# Shaping a minibinder against a Ycf48/Hcf136-like protein

The target is a photosynthesis system II assembly factor Ycf48/Hcf136-like domain-containing protein from Bacteria division WOR-3. The sequence used here may represent one domain of it.

Target sequence: MKAREHMANRINSVFSLEDTLLAYAVGDRGLALGSSDGGATWRRLTLPQHPNLYTVCFPGQGTVGYACGDRGTVLLTEDGGRTWRALDVGIDVDLRVIKFRLGPQVGFVAGDAGTVLRTADAGKTWTRLVTATDQKIMDMDFPSDETTGYAVGPNGTILKTTTGGRIWFSQTGNLQGAMPSTHITAVFFPNGDSVGFATTANAGILFTPNGGEVWRPLQLGFTPPALYSLDLRRDTMEGFVAGAQGTLLHTRDGGETWGRLNTGTTADLFSIRFFAEGRAGIIAGDELTLLYTTDAGQTWTPGKVL

The site consists mostly of loops, with a few strand residues, and mixes hydrophobic and charged side chains. The binder is a helical minibinder of 70 residues.

Starting sequence: MTEEELEDEVVARIMEENPDMTRAEAVQKALEEIKNKVSPEFFEKKRSQILWMLVIKAWLKREELEKEKQ

A model of the two together, with the target as the first chain:
């Protein structure tokens, strides 16, 4: 039977290696791609299994990378994506996010049923952190050290730890001006652990100036569709948010105001990442969407899977 | 002189002296003033921290001023 081309074709996550033009993308049914030209062309990577994959990351700008997905899947490469092997993390729920913001040794994977796992040895062993929630975790951020971090998800889920994940407390009651049914899709703290932003599927962009003592929606001047991914520059006032229906939002003032840019597509956009200087960047989304820019997001061109 | 003291007063002063300047312009001007007052090594090490502190202080200052007009 030749191809029923109705397969799931979502590209869920893109990761850019700073100071290079190397990038990686993962998606449904084990889709895994590598680029060496900033997302203009992509080659398929060979995986040992083909679950849906939700997040890919390469800690430390190196050749070690991780992907996570369905049924507790965590895949490791130590050679820049040429070969991959499965890690046993002791969990069989879907894993939505994996992040190594603090360098290549300390990382977190999180997903369904309030599941959060931590490694301190580059994925050789994983310890379950008890979050005291059964809501799925869609994103996490440990912005400056191993002790203070955030976990977010649907139904107003915002959890904060100041104990490295031994104790988590809810910040759902700190949503001011947004409903407790707010579905939070991503979180990022660009400066220490006090100032943060979260994207949502139904309440736009949330902002905290105070470590989540208050989370409030930004007044965008329009009602956005669902927002899925945020890439704020740490060394400039520029940033981007990608979302449903081809939505791309751009800030030039550090996140206070956001305008729309044209992506040339109506596909849902799930992930956006820029390279170090903020000129080259990549968007991944539904319908095998891969877009790249070389002009800081002013224009976007479809990448080609070879 | 502390990093917080230096950063706090600079952007607020610039906003008061230049009421028609955008918040982003005031932050950029404040960042340049700080760059010229500290060693290059310190500035490069702390660039992101200085920038985001200025961004937030300018944001909160503008919100404060707008509440007073209401």

At the outset, binder helix 3 lays Trp52 against target Pro190, Asn191, Phe197 and Gly254, and Trp59 against a patch that includes target Phe207. Helix 2 meets target Met237, Asp253 and Glu256.

All structures and outcomes described here are computed rather than measured, and come from evaluating the interface of each predicted complex. Each design is made from, and compared with, the best one so far, called the working design.

## 1. R23M/I56P/R62M

The R23M/I56P/R62M design comes out far behind in the prediction. It has no reliable placement on the target, so only the old contacts can suggest why. Binder Arg23 forms salt bridges with target Asp253 and Glu256, and binder Arg62 with Glu256, which neutral methionine cannot do. Proline may also distort helix 3 where Ile56 meets target Val195 and Phe207. The starting sequence remains the working design.

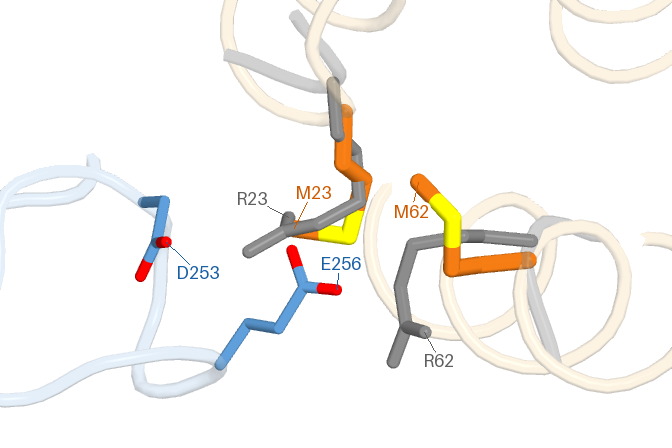
R23M and R62M near target Asp253 and Glu256, with old side chains in gray, new ones in orange and target residues in blue. In every panel, a dashed line is a polar contact in that particular model; the text follows the consensus of the predictions, so the two can differ.

## 2. I56G

With I56G, the design comes out ahead in the prediction. In helix 3, Ile56 rests on target Val195 and Phe207, whereas glycine only grazes Val195 and Pro209. Binder Trp52 now reaches target Val195, binder Leu51 reaches target Met237, and binder Ala24 gains a backbone hydrogen bond to target Glu256, although some other packing is lost. Glycine usually destabilizes a helix, but removing bulk here may let its neighbours settle more favorably. I56G is carried forward.

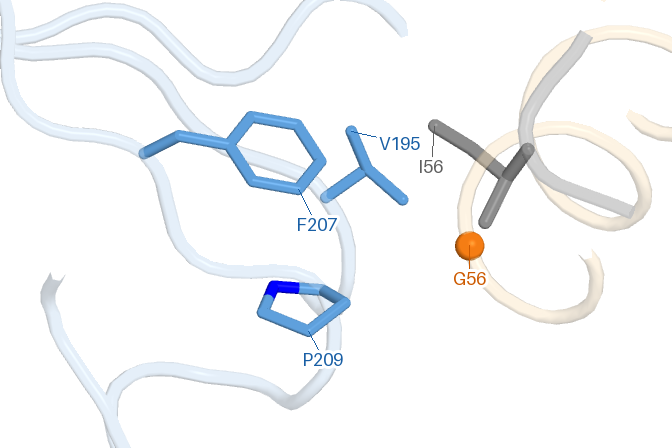
I56G beside target Val195, Phe207 and Pro209.

## 3. G56N

G56N puts the design behind in the prediction. Asparagine lies against target Val195 and hydrogen-bonds to the backbone of Pro209, but binder Ala24 and Arg47 lose their hydrogen bonds to the target, and Trp52 leaves target Met237. The local gain seems to come at the expense of the wider fit, and Gly56 stays.

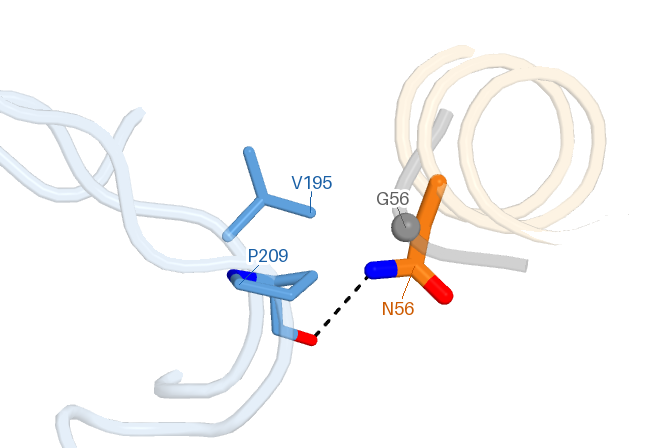
G56N beside target Val195 and Pro209.

## 4. L51M/W59Y

The prediction places L51M/W59Y, both in helix 3, ahead. Binder Met51 covers target Asp235, Thr236 and Met237, as leucine does. Binder Tyr59 keeps a ring against target Phe207 and Pro209 but gives up Leu218. Elsewhere, binder Trp52 gains a hydrogen bond to the backbone of target Arg233, while binder Ser48 loses one to target Asn191.

A flexible methionine or a smaller ring may help seat Trp52, but their contributions cannot be separated. Both changes enter the working design.

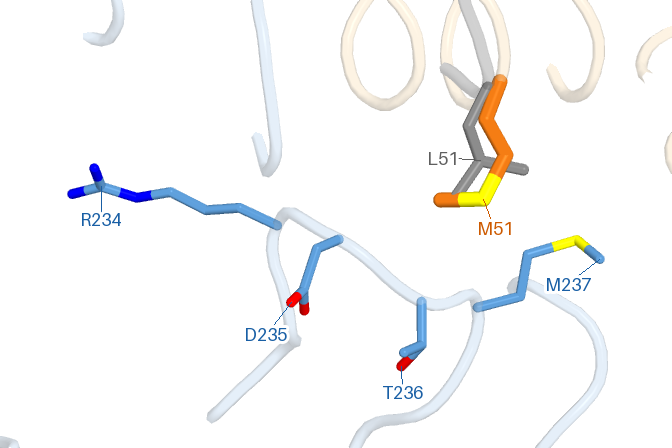
L51M alongside target Arg234, Asp235, Thr236 and Met237.

## 5. S48L/Y59L/R62Y

Together, S48L/Y59L/R62Y come out far behind in the prediction and are dropped. No dependable bound arrangement emerges. Leucine at binder position 59 removes the ring facing target Phe207 and Pro209. Binder Ser48 and Arg62 only brush the target, so a leucine or a rigid tyrosine there might crowd it. Any of these helix 3 changes could be responsible.

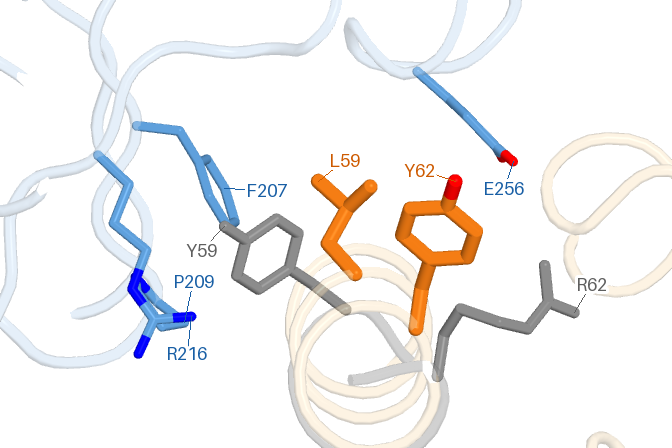
Y59L and R62Y with target Phe207, Pro209, Arg216 and Glu256.

## 6. M53Q

The M53Q design falls far behind in the prediction. Neither side chain at this helix 3 position touches the target consistently, so direct contacts do not explain the result. Binder Val55 gains target Phe207, but binder Arg23 loses its salt bridge, backbone hydrogen bond and packing with target Glu256, suggesting an indirect shift. Met53 is retained.

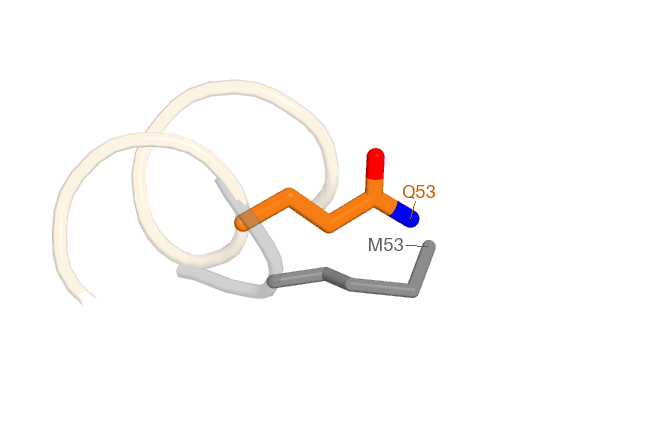
M53Q, with no target residue near enough to be drawn.

## 7. Q49E

Q49E comes out about level with the working design in the prediction. In helix 3, glutamine and glutamate alike only skim target Asn191, and the added charge appears to find no partner. The change is not adopted.

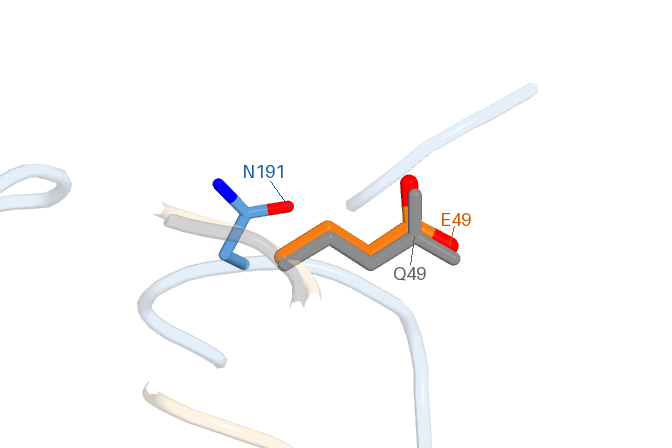
Q49E next to target Asn191.

## 8. Y59N

With Y59N, the design lands far behind in the prediction. Asparagine still touches target Phe207 and adds a hydrogen bond to target Arg216, but loses Pro209. Aromatic rings pack well against phenylalanine and proline, and a small polar amide probably cannot replace that broad surface. Binder Tyr59 stays.

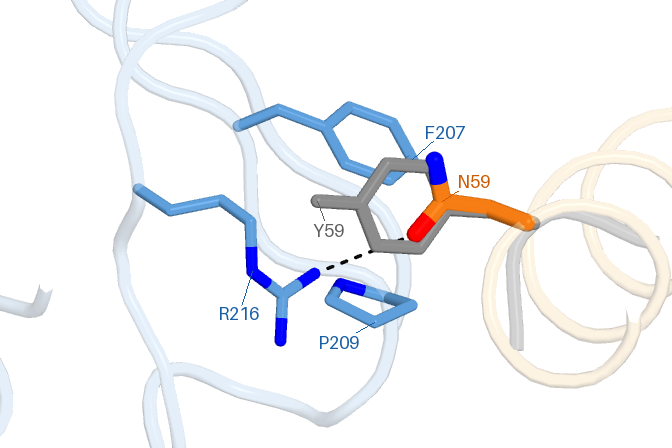
Y59N among target Phe207, Pro209 and Arg216.

## 9. E3I/S48G/Q49E

The combination E3I/S48G/Q49E comes out ahead in the prediction. Position 3, in binder helix 1, has no stable target contact before or after. In helix 3, Gly48 grazes target Asn191, Arg234 and Asp235 as serine does, and Glu49 still skims Asn191. Binder Met53 newly meets target Ser194, but the contacts otherwise explain little.

Since Q49E alone is about neutral, the gain presumably involves the other changes or their combination. All three are carried forward.

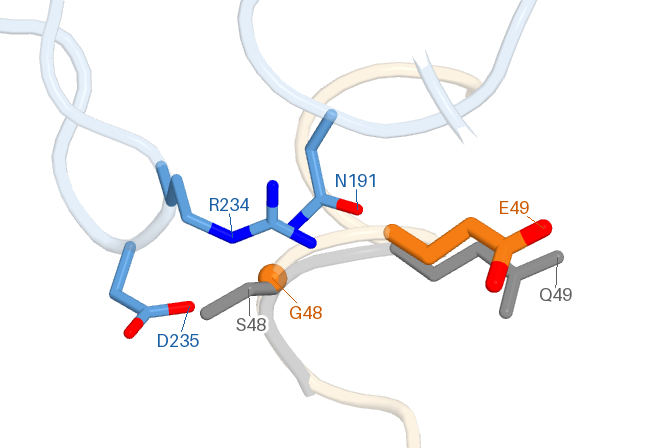
S48G and Q49E near target Asn191, Arg234 and Asp235.

## 10. E49K/M51F/V55Y

In the prediction, E49K/M51F/V55Y comes out far behind and is discarded. The binder cannot be placed with confidence. In the working design, Met51 and Val55 of helix 3 both lean on target Met237, and large rings may not fit there. The charge reversal at binder position 49 could also contribute.

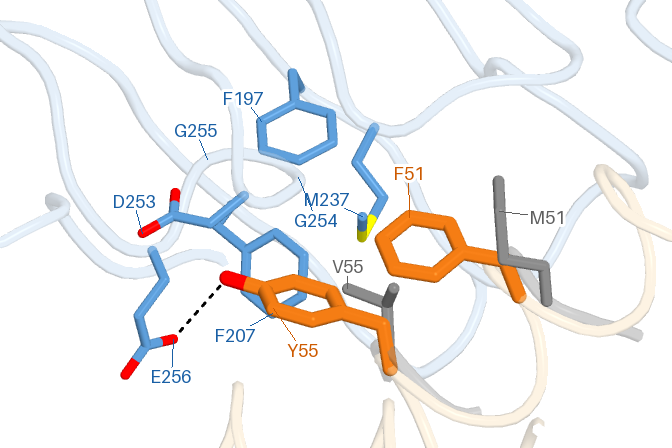
V55Y and M51F with target residues including Phe197, Phe207, Met237 and Gly254.

## 11. M51L/W52Y/Y59R

M51L/W52Y/Y59R leaves the design far behind in the prediction, and none of it is kept. There is no trustworthy complex to inspect. Binder Trp52 normally spans target Pro190, Asn191, Val195, Phe197, Met237 and Gly254 and hydrogen-bonds to the backbone of Arg233 and Arg234, a fit tyrosine is unlikely to reproduce. Earlier designs accommodate Leu51, so suspicion falls mainly on binder positions 52 and 59.

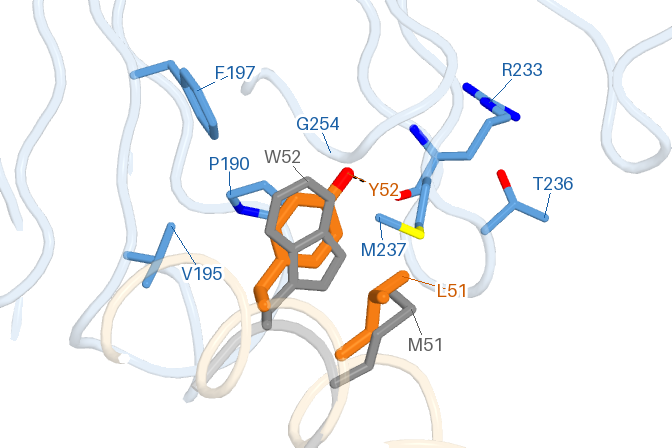
W52Y and M51L with target residues including Pro190, Phe197, Arg233 and Met237.

## 12. A24Y/Y59I/E63A

The prediction puts A24Y/Y59I/E63A far behind. In helix 2, Tyr24 keeps alanine's contacts with target Met237 and Asp253 but loses the backbone hydrogen bond to Glu256. In helix 3, Ile59 misses target Pro209, Ala63 cannot form the salt bridge to target Arg216, and Trp52 slips off target Val195. These losses may add up, and the working design is unchanged.

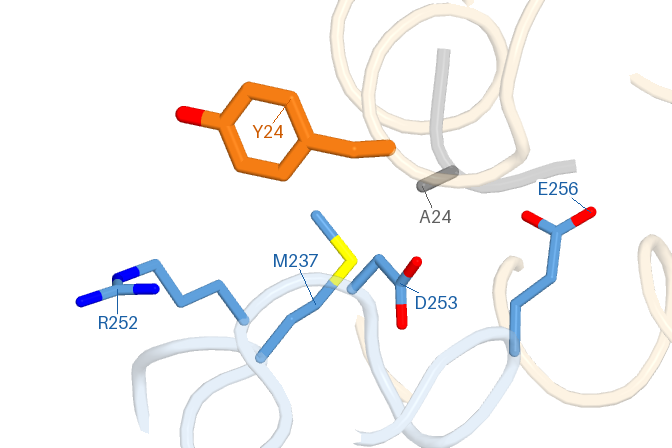
A24Y beside target Met237, Arg252, Asp253 and Glu256.

## 13. V55I

V55I finishes roughly even with the working design in the prediction. Isoleucine rests on target Met237 as valine does, while binder Ala24 and Trp52 lose touch with that residue and binder Met53 leaves target Ser194. The extra carbon seems tolerated without benefit, so Val55 stays.

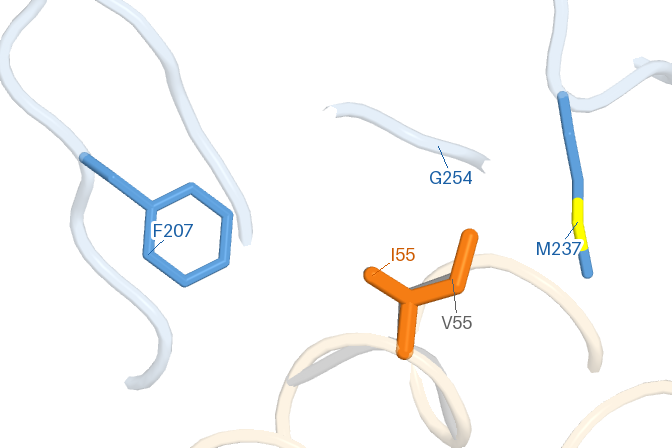
V55I near target Phe207, Met237 and Gly254.

## 14. G56A/Y59R

The G56A/Y59R pair comes out far behind in the prediction and is set aside. Binder Ala56 presses on target Pro209. Binder Arg59 keeps target Phe207 and trades Pro209 for a salt bridge to Glu256 and a hydrogen bond to the Gly255 backbone. Meanwhile, binder Arg23 and Ala24 lose their backbone hydrogen bonds with target Glu256. The new arginine may compete with helix 2 for that glutamate, or the added methyl may displace helix 3.

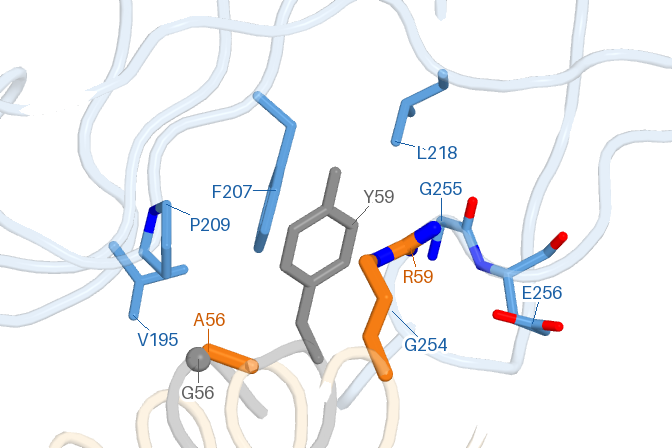
Y59R and G56A with target residues including Phe207, Pro209, Gly255 and Glu256.

## 15. V55D

With V55D, the design comes out far behind in the prediction. Aspartate still touches target Met237, but binder Ala24 and Gln28 no longer do. Binder Arg23 loses its salt bridge to target Glu256 while gaining a hydrogen bond to the Gly254 backbone. A carboxylate is probably costly against methionine and near the target's acidic Asp253. Val55 is retained.

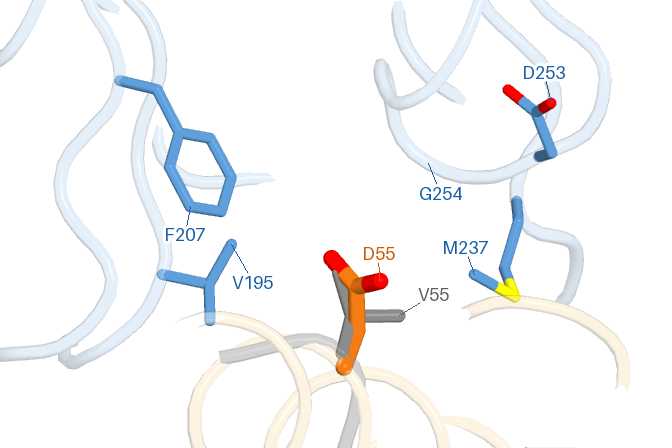
V55D among target Val195, Phe207, Met237, Asp253 and Gly254.

## The final design and what the target wants

The best design overall is design 9, which carries E3I/S48G/Q49E/L51M/I56G/W59Y. It comes out far ahead of the start in the prediction, with a confidently modelled interface.

Final sequence: MTIEELEDEVVARIMEENPDMTRAEAVQKALEEIKNKVSPEFFEKKRGEIMWMLVGKAYLKREELEKEKQ

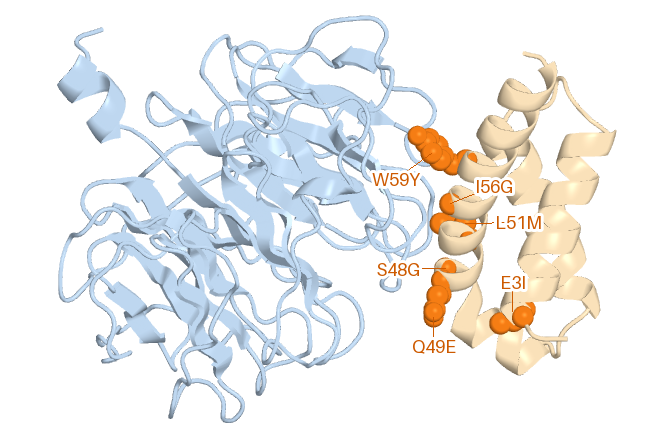
The final complex, with the target in pale blue, the binder in pale orange and side chains that differ from the start as orange spheres.

The predictions favor an interface built around binder Trp52, whose indole combines broad packing with hydrogen bonding to the target backbone. They also favor an aromatic residue at position 59, here tyrosine against target Phe207 and Pro209. Around target Met237 they favor moderately sized nonpolar side chains, with methionine at binder position 51 and valine or isoleucine at 55. At 56, glycine is preferred to isoleucine or asparagine, and at 53, methionine to glutamine.

Polar contacts frame this core in the model: binder Arg23 and Ala24 engage target Glu256, binder Arg47 meets the backbone of target Asp235, and binder Glu63 pairs with target Arg216.

The predictions disfavor an acid at 55 and a small polar residue at 59. Proline at 56, rings at 51 and 55, and tyrosine at 52 also look risky, though they appear only alongside other changes. More generally, a new hydrogen bond or salt bridge is not expected to strengthen binding here if it costs the aromatic packing or helix 2's hold on target Glu256.